# Fitting a nanobody to an mRNA interferase

The site on this mRNA interferase from Verrucomicrobiota mixes strand backbone, hydrophobic side chains and charged loops. A binder must cover the nonpolar patches while replacing the hydrogen bonds that polar groups lose when water leaves.

Target sequence: MNPSVITKINSFEVWLADFGFIGKIRPVLILSIPQENDARNLVVVLPLTSQIRGLRGEVNIGKPKWLPKQSAVNIQGIASIDANKLVRKMGKLTDSQITNIKEKLCEYLSL

Starting nanobody: EVQLAESGGGLVEPGGSLRLSCAASGRTSAITYMGWGRQAPGKQRELVATIIGEYFPTYVDSVKGRFTISRDNAKNTVYLQMNSLKPEDTAVYYCNAEIRISPLYVTQSWGQGTQVTVSS

Folding the sequences together gives this model.
């Protein structure tokens, strides 16, 4: 029997999130996780979509091995969710994808 | 703690079928998903199927269309129906659960394993 491994949920990982209804389990990109002194156990996320339209607020991330379809990050869907909704890690973005997402997020939010 | 007890392994001919079962007990409310992994001799253990709740299965490509995972939450039991078995499916099959320890920390629980052998 292999020893148990404790895993921390981290920024720029993609996780399946359970929003409480059948068919509402969706991949999300984690932008921010709570710190030790935060008042809430909330994570800031961007949903992924396979319905890519090439429009403002979409960032194409291709088809990494851990995704079943060509996908994009939907910046317009930015949300805060309870960390308990994160149920299964799918993968992590590359450094170049992370840099691109940060840039596009700043542009979208006028920062 | 979560305890996992598997059954249903055995010897089967190519093209045959087996159904694995796994009962979970203990702190089952902390489970985020259940699944099945397998480990062939000399290879790393791989997850082959997972299920969130009763309705959200996922599969690796090598078993899609042949394997079906299901879960009965009332019994805290997950099943793996394995059809069209191939010699490449020969492995020890392990029941798996991911357990939430705290909001940002998870761990894995694994059963003892059940041997599946596909050969003529």

All structures and binding outcomes here are computed predictions, untested by experiment. Numbering runs sequentially along each chain, with no antibody scheme. Substitutions are always in the nanobody, and the other chain's residues are marked "target". Each candidate is built on and compared with the template, the best design so far.

## Candidate 1

T58 in CDR2 grazes target R88. In CDR3, L104 pairs backbones with target I9 and contacts I33 and P34, Y105 lies against target I6 and K8, and T107 meets target V5 and I6. Is T58K/L104M/Y105F/T107Y a predicted improvement?

Result: No, it's a large step backward. No reliable pose emerges, so the cause is unclear, though tyrosine at 107 may crowd the target strand.

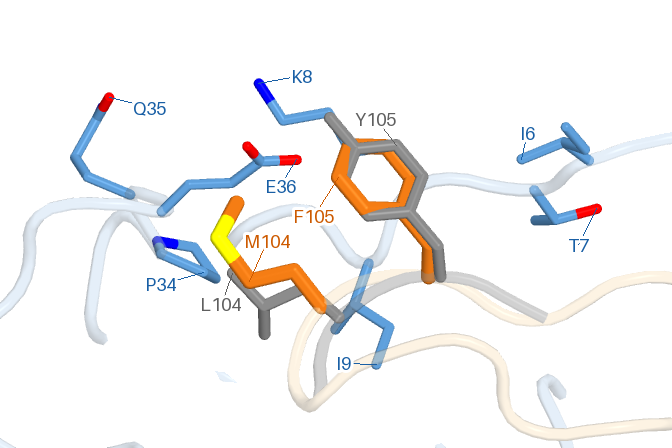
L104M and Y105F near target I6, K8, I9 and P34, with old side chains gray, new ones orange and target residues blue. In every panel, a dashed line is a polar contact in that particular model; a bond that most other predictions lack is treated as absent in the text.

## Candidate 2

T58 brushes target R88, while V106 pairs backbones with target T7 and rests on W15. After T58I/V106S, is the nanobody expected to attach better?

Result: No, far less well. I58 only skims target L16 and R88. S106 keeps the backbone bond but loses target W15, suggesting that this position needs nonpolar bulk.

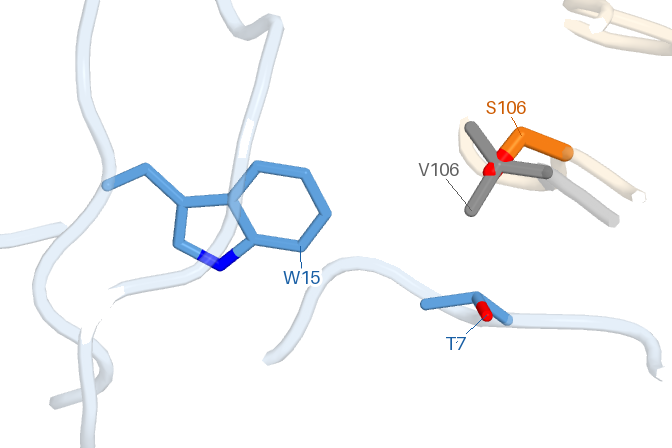
V106S with target T7 and W15.

## Candidate 3

T32 in CDR1 hydrogen-bonds to the backbone of target V87, and R100 to that of target N84 and L86. E98 grazes target W15, V87 and R88, and P103 touches target N41. What is the predicted effect of T32W/E98M/R100L/P103L?

Result: Strongly negative. The model cannot place the nanobody with confidence. Losing the polar anchors at 32 and 100 is one plausible cause.

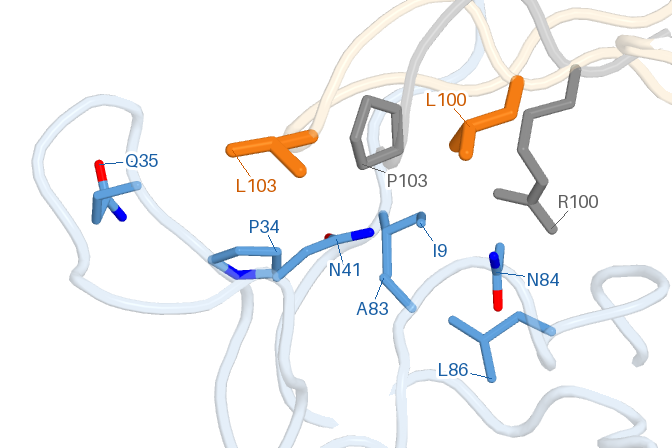
R100L and P103L near target N41, N84 and L86.

## Candidate 4

Y105 covers target I6 and K8, while T107 touches target I6 and hydrogen-bonds to the V5 backbone. Does Y105G/T107A improve predicted binding?

Result: No, it's a major setback, with no dependable pose. Glycine removes the ring and loosens the backbone, which may weaken pairing with the target strand.

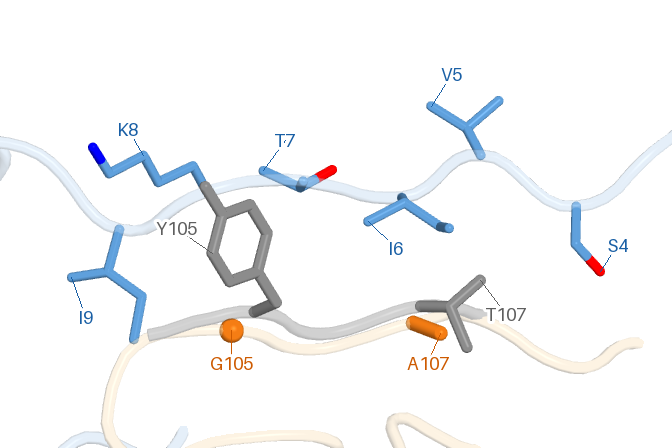
Y105G and T107A, overlaid on the template's pose, along target S4 to I9.

## Candidate 5

F56 in CDR2 rests on target I25, T58 grazes target R88, P103 meets target N41, and L104 sits among target I9, I33 and P34. Is attachment expected to be better after F56W/T58N/P103V/L104D?

Result: No, it is much poorer, and the pose is uncertain. Aspartate at 104 is a suspect, since burying charge among nonpolar groups is costly.

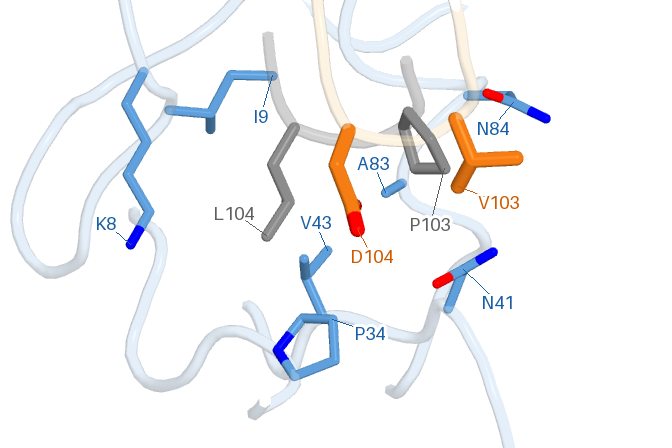
P103V and L104D, overlaid on the template's pose, near target I9, P34 and N41.

## Candidate 6

F56 contacts target I25, and L104 contacts target I33 and P34. What effect is F56Y/L104D predicted to have on binding?

Result: Strongly negative, again without a trustworthy pose. L104D recurs from candidate 5, which strengthens the suspicion against it without isolating it.

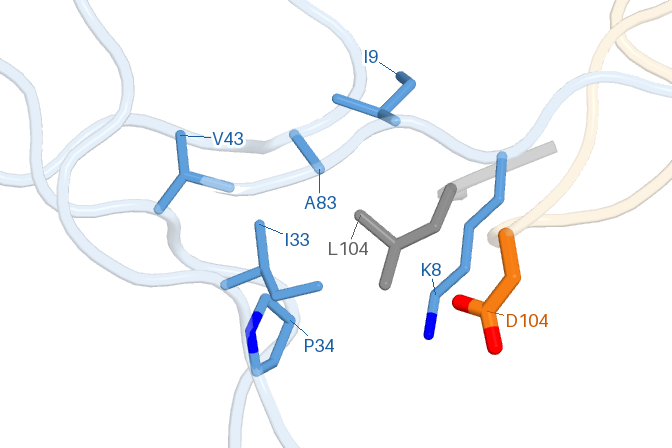
L104D, overlaid on the template's pose, near target I9, I33 and P34.

## Candidate 7

E98 lies just within reach of target W15, V87 and R88. V106 touches target W15 and pairs with T7. Is E98W/V106F a predicted improvement?

Result: Yes, and it becomes the template. W98 rests on target T7, while F106 keeps its backbone bond and spans target I9 and W15. The two rings probably cover this patch more fully, though their shares cannot be separated.

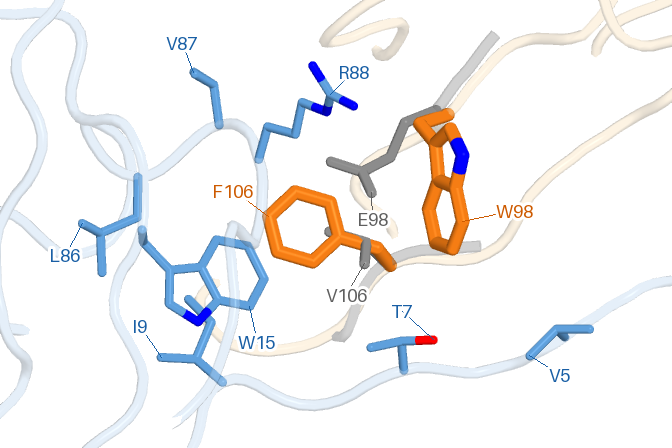
E98W and V106F near target T7, I9 and W15.

## Candidate 8

I52 in CDR2 contacts target I25 and V87, and F106 lies against target I9 and W15. After I52L/F106Y, is the nanobody expected to attach better?

Result: No, far less well, and no convincing pose forms. The added hydroxyl may be buried without a partner, or leucine's different branching may fit poorly.

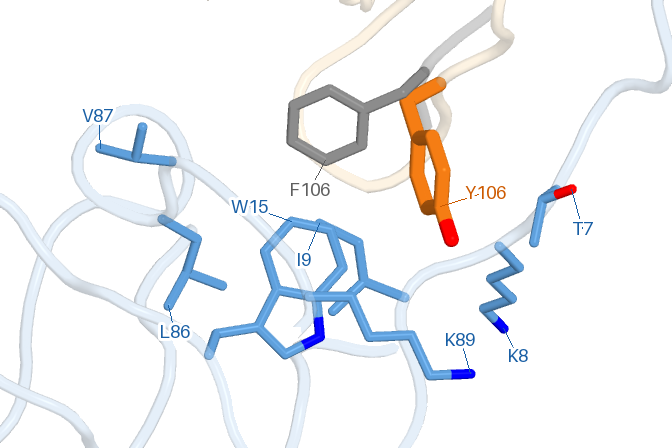
F106Y near target T7, I9, W15 and V87.

## Candidate 9

Y33 in CDR1 leans on target V87 and R88. L104 pairs with target I9 and contacts K8, I33 and P34. How is Y33F/L104I predicted to affect binding?

Result: Positively, so both substitutions carry forward. I104 keeps leucine's contacts, F33 retains target R88, and T32 regains its packing against target V87. Contacts explain little here, although isoleucine's preference for strand geometry may help.

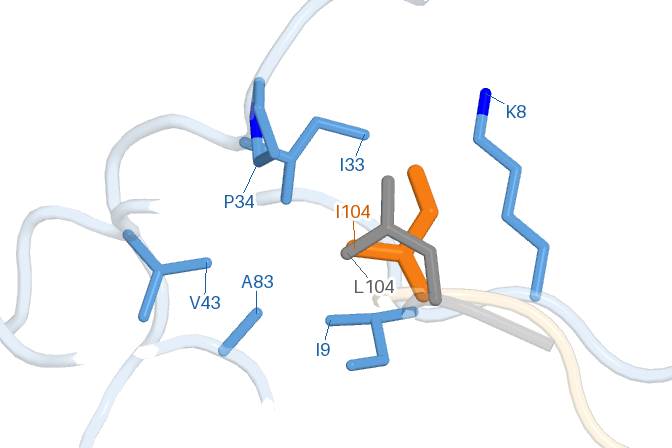
L104I among target K8, I9, I33 and P34.

## Candidate 10

F56 contacts target L16 and I25, and P103 touches target N41. T107 hydrogen-bonds to the backbone of target V5, which Q108 only brushes. Is F56Y/P103R/T107A/Q108E a predicted improvement?

Result: Yes, and all four enter the template. R103 keeps target N41 and bonds to the D38 backbone. A107 gives up its bond, but E108 pairs backbones with target V5. Y56 stays on target I25, and W98 adds target W15 and R88. The new bonds may contribute, but no substitution can take sole credit.

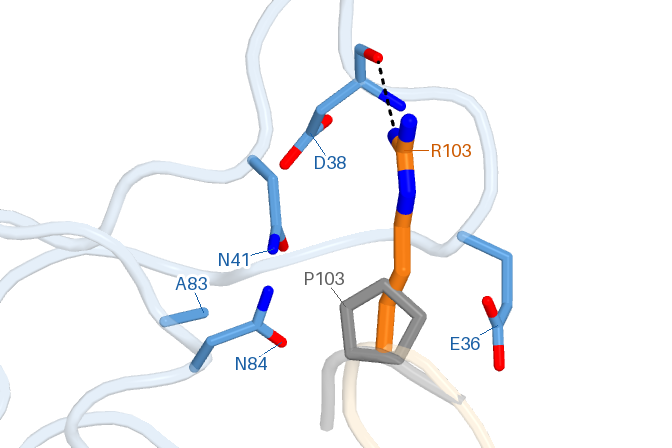
P103R near target E36, D38 and N41.

## Candidate 11

In CDR3, S102 hydrogen-bonds to target E36 and S109 to target S4. Is attachment expected to be better after S102R/S109G?

Result: No, it is poorer. R102 forms a salt bridge with target E36, but G109 loses the bond to target S4, and I104 loses target Q35 and E36. An exposed salt bridge may not repay these losses.

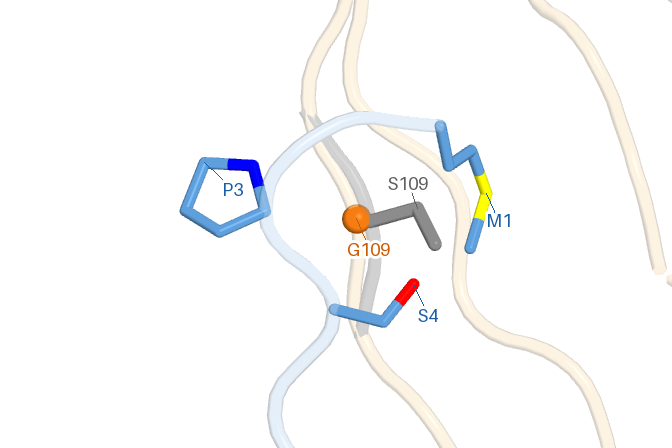
S109G near target M1, P3 and S4.

## Candidate 12

Y56 touches target I25, and A107 skims target S4 to I6. W98 contacts target T7, W15, R88 and K89, while F106 contacts target I9, W15, L86 and V87. What is the predicted effect of Y56F/W98Q/F106V/A107T?

Result: Negative. F56 keeps target I25, and Q98 and T107 bond to the backbone of target V87 and V5 respectively. V106, however, packs only against target W15. The lost aromatic coverage probably outweighs the added bonds.

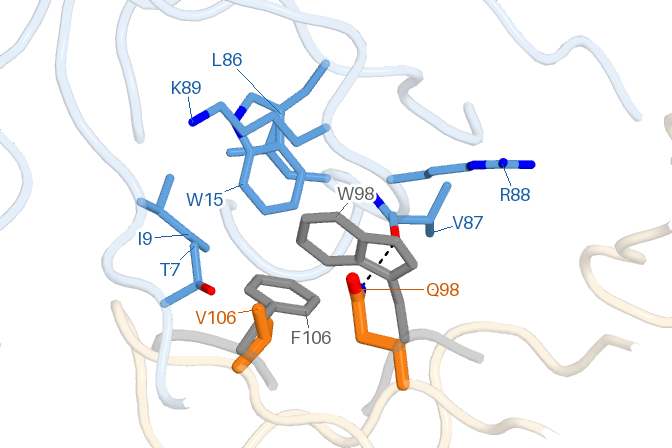
W98Q and F106V near target T7, I9, W15, V87 and R88.

## Candidate 13

T32 bonds to target V87, F33 covers target L16, V87 and R88, and Y56 touches target I25. R100 bonds to the backbone of target A83, N84 and L86. Does T32E/F33P/Y56G/R100G improve predicted binding?

Result: No, it's a large step backward. None of the new residues holds a lasting contact, and the nanobody shifts, bringing I52 onto target P68 and M90. Too many anchors seem to vanish at once.

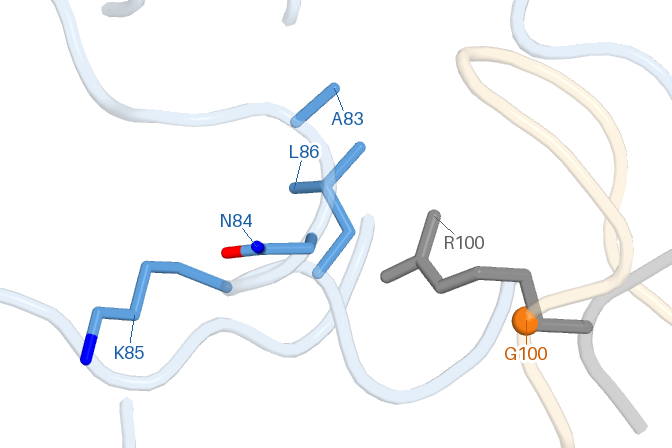
R100G beside target A83 to L86.

## Candidate 14

G53 and E54 in CDR2 have no persistent contact with the target. After G53R/E54G, is the nanobody expected to attach better?

Result: No, less well. R53 makes a salt bridge with target D18 and G54 stays free, but F33 loses target L16 and W98 loses target R88. Moving the glycine may reshape CDR2 and disturb nearby packing.

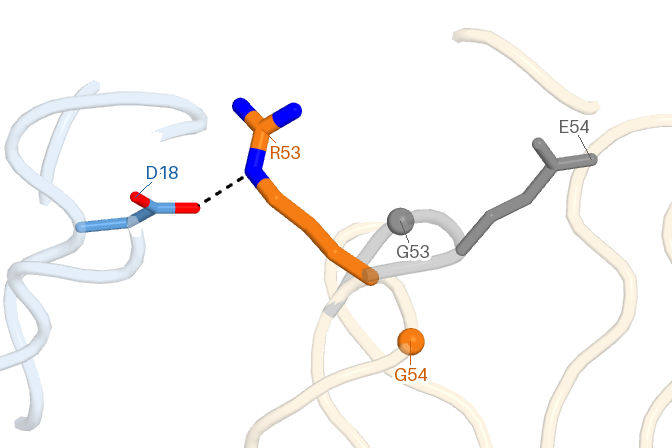
G53R and E54G with target D18.

## Candidate 15

F33 lies on target L16, V87 and R88, and R100 bonds to the backbone of target A83, N84 and L86. How is F33W/R100Y predicted to affect binding?

Result: Negatively. W33 loses target L16, and Y100 touches target N84 without arginine's hydrogen bonds. A phenol probably cannot stand in for a guanidinium group, which can reach several carbonyls together.

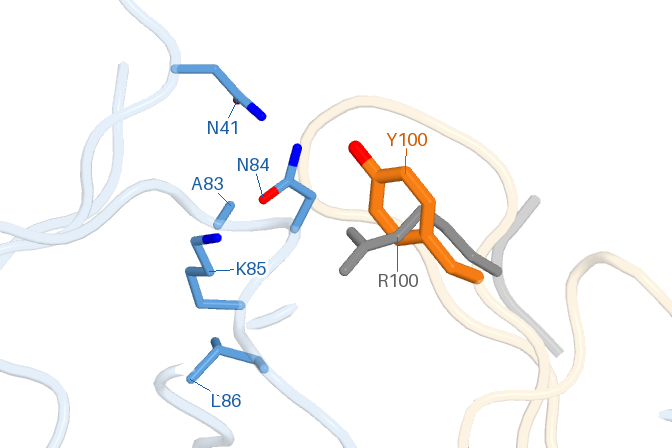
R100Y near target A83, N84 and L86.

## Candidate 16

I52 contacts target L16 and I25, Y56 touches target I25, I101 rests on target I6, and A107 grazes target S4 to I6. Is I52R/Y56L/I101Y/A107Q a predicted improvement?

Result: No, it's a major setback. R52 forms a salt bridge with target D18 and Q107 bonds to target S4, but L56 and Y101 lose steady contact. The polar gains apparently fail to replace the hydrophobic fit.

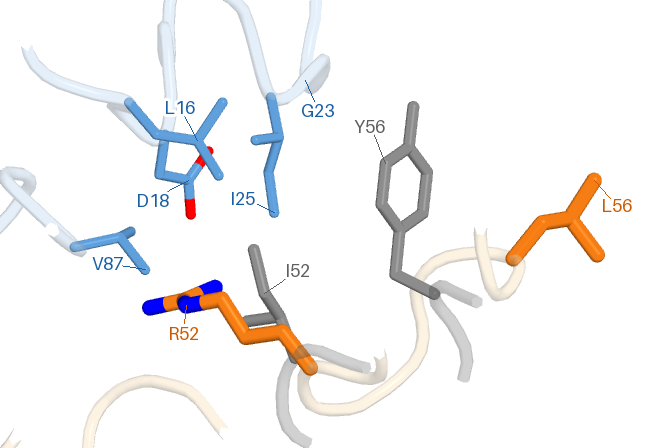
I52R and Y56L near target L16, D18 and I25.

## Candidate 17

W98 contacts target T7, W15, R88 and K89, and R103 bonds to the backbone of target D38. Is attachment expected to be better after W98E/R103P?

Result: No, it is poorer. E98 only brushes target V87 and R88, and P103 keeps target N41 without the bond to D38. At least one of the replaced residues therefore seems to matter.

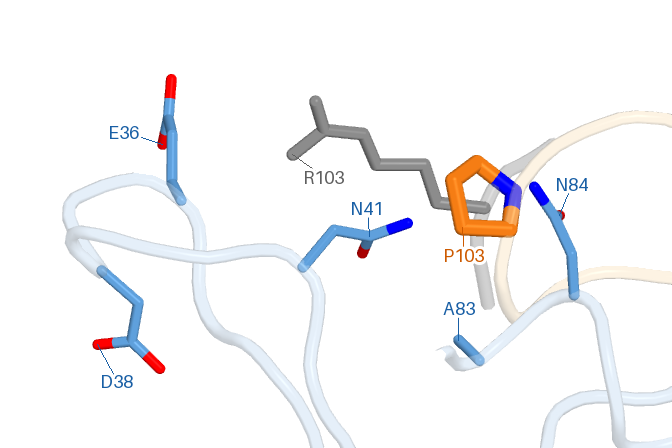
R103P near target E36, D38 and N41.

## The best design

Candidate 10 is the overall best, carrying Y33F/F56Y/E98W/P103R/L104I/V106F/T107A/Q108E. It is predicted to bind far better than the starting nanobody, with a confidently modelled interface.

Final sequence: EVQLAESGGGLVEPGGSLRLSCAASGRTSAITFMGWGRQAPGKQRELVATIIGEYYPTYVDSVKGRFTISRDNAKNTVYLQMNSLKPEDTAVYYCNAWIRISRIYFAESWGQGTQVTVSS

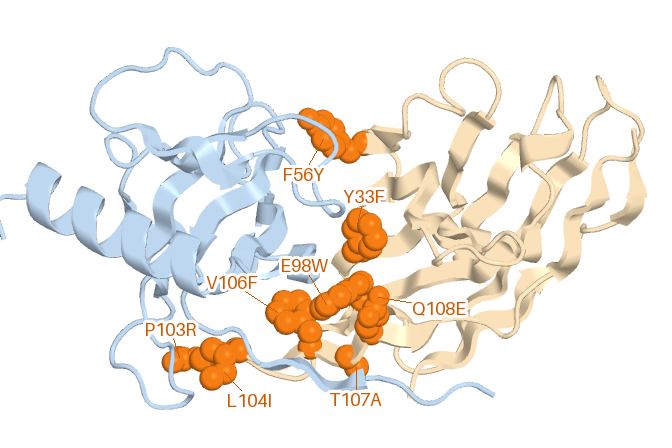
The final complex, with the target pale blue, the nanobody pale orange and side chains that differ from the start as orange spheres.

## What this target wants

The predictions favor a CDR3 that pairs with the target's backbone, joining nanobody positions 104, 106 and 108 to target I9, T7 and V5. The accompanying side chains are mostly hydrophobic: isoleucine at 104 by target I9 and P34, tyrosine at 105 on target K8, and phenylalanine at 106 and tryptophan at 98 around target W15. Nanobody I101 covers target I6, while F33, I52 and Y56 together cover target L16, I25 and V87.

Among polar residues, they favor T32, R100 and R103 bonding to the target's backbone, and serines at 102 and 109 bonding to target E36 and S4.

They disfavor designs with aspartate at 104, serine or tyrosine at 106, glycine at 105 or a replacement for R100, and those that trade packing for salt bridges to target D18 or E36. Every candidate combines substitutions, so these preferences for single positions remain inferences.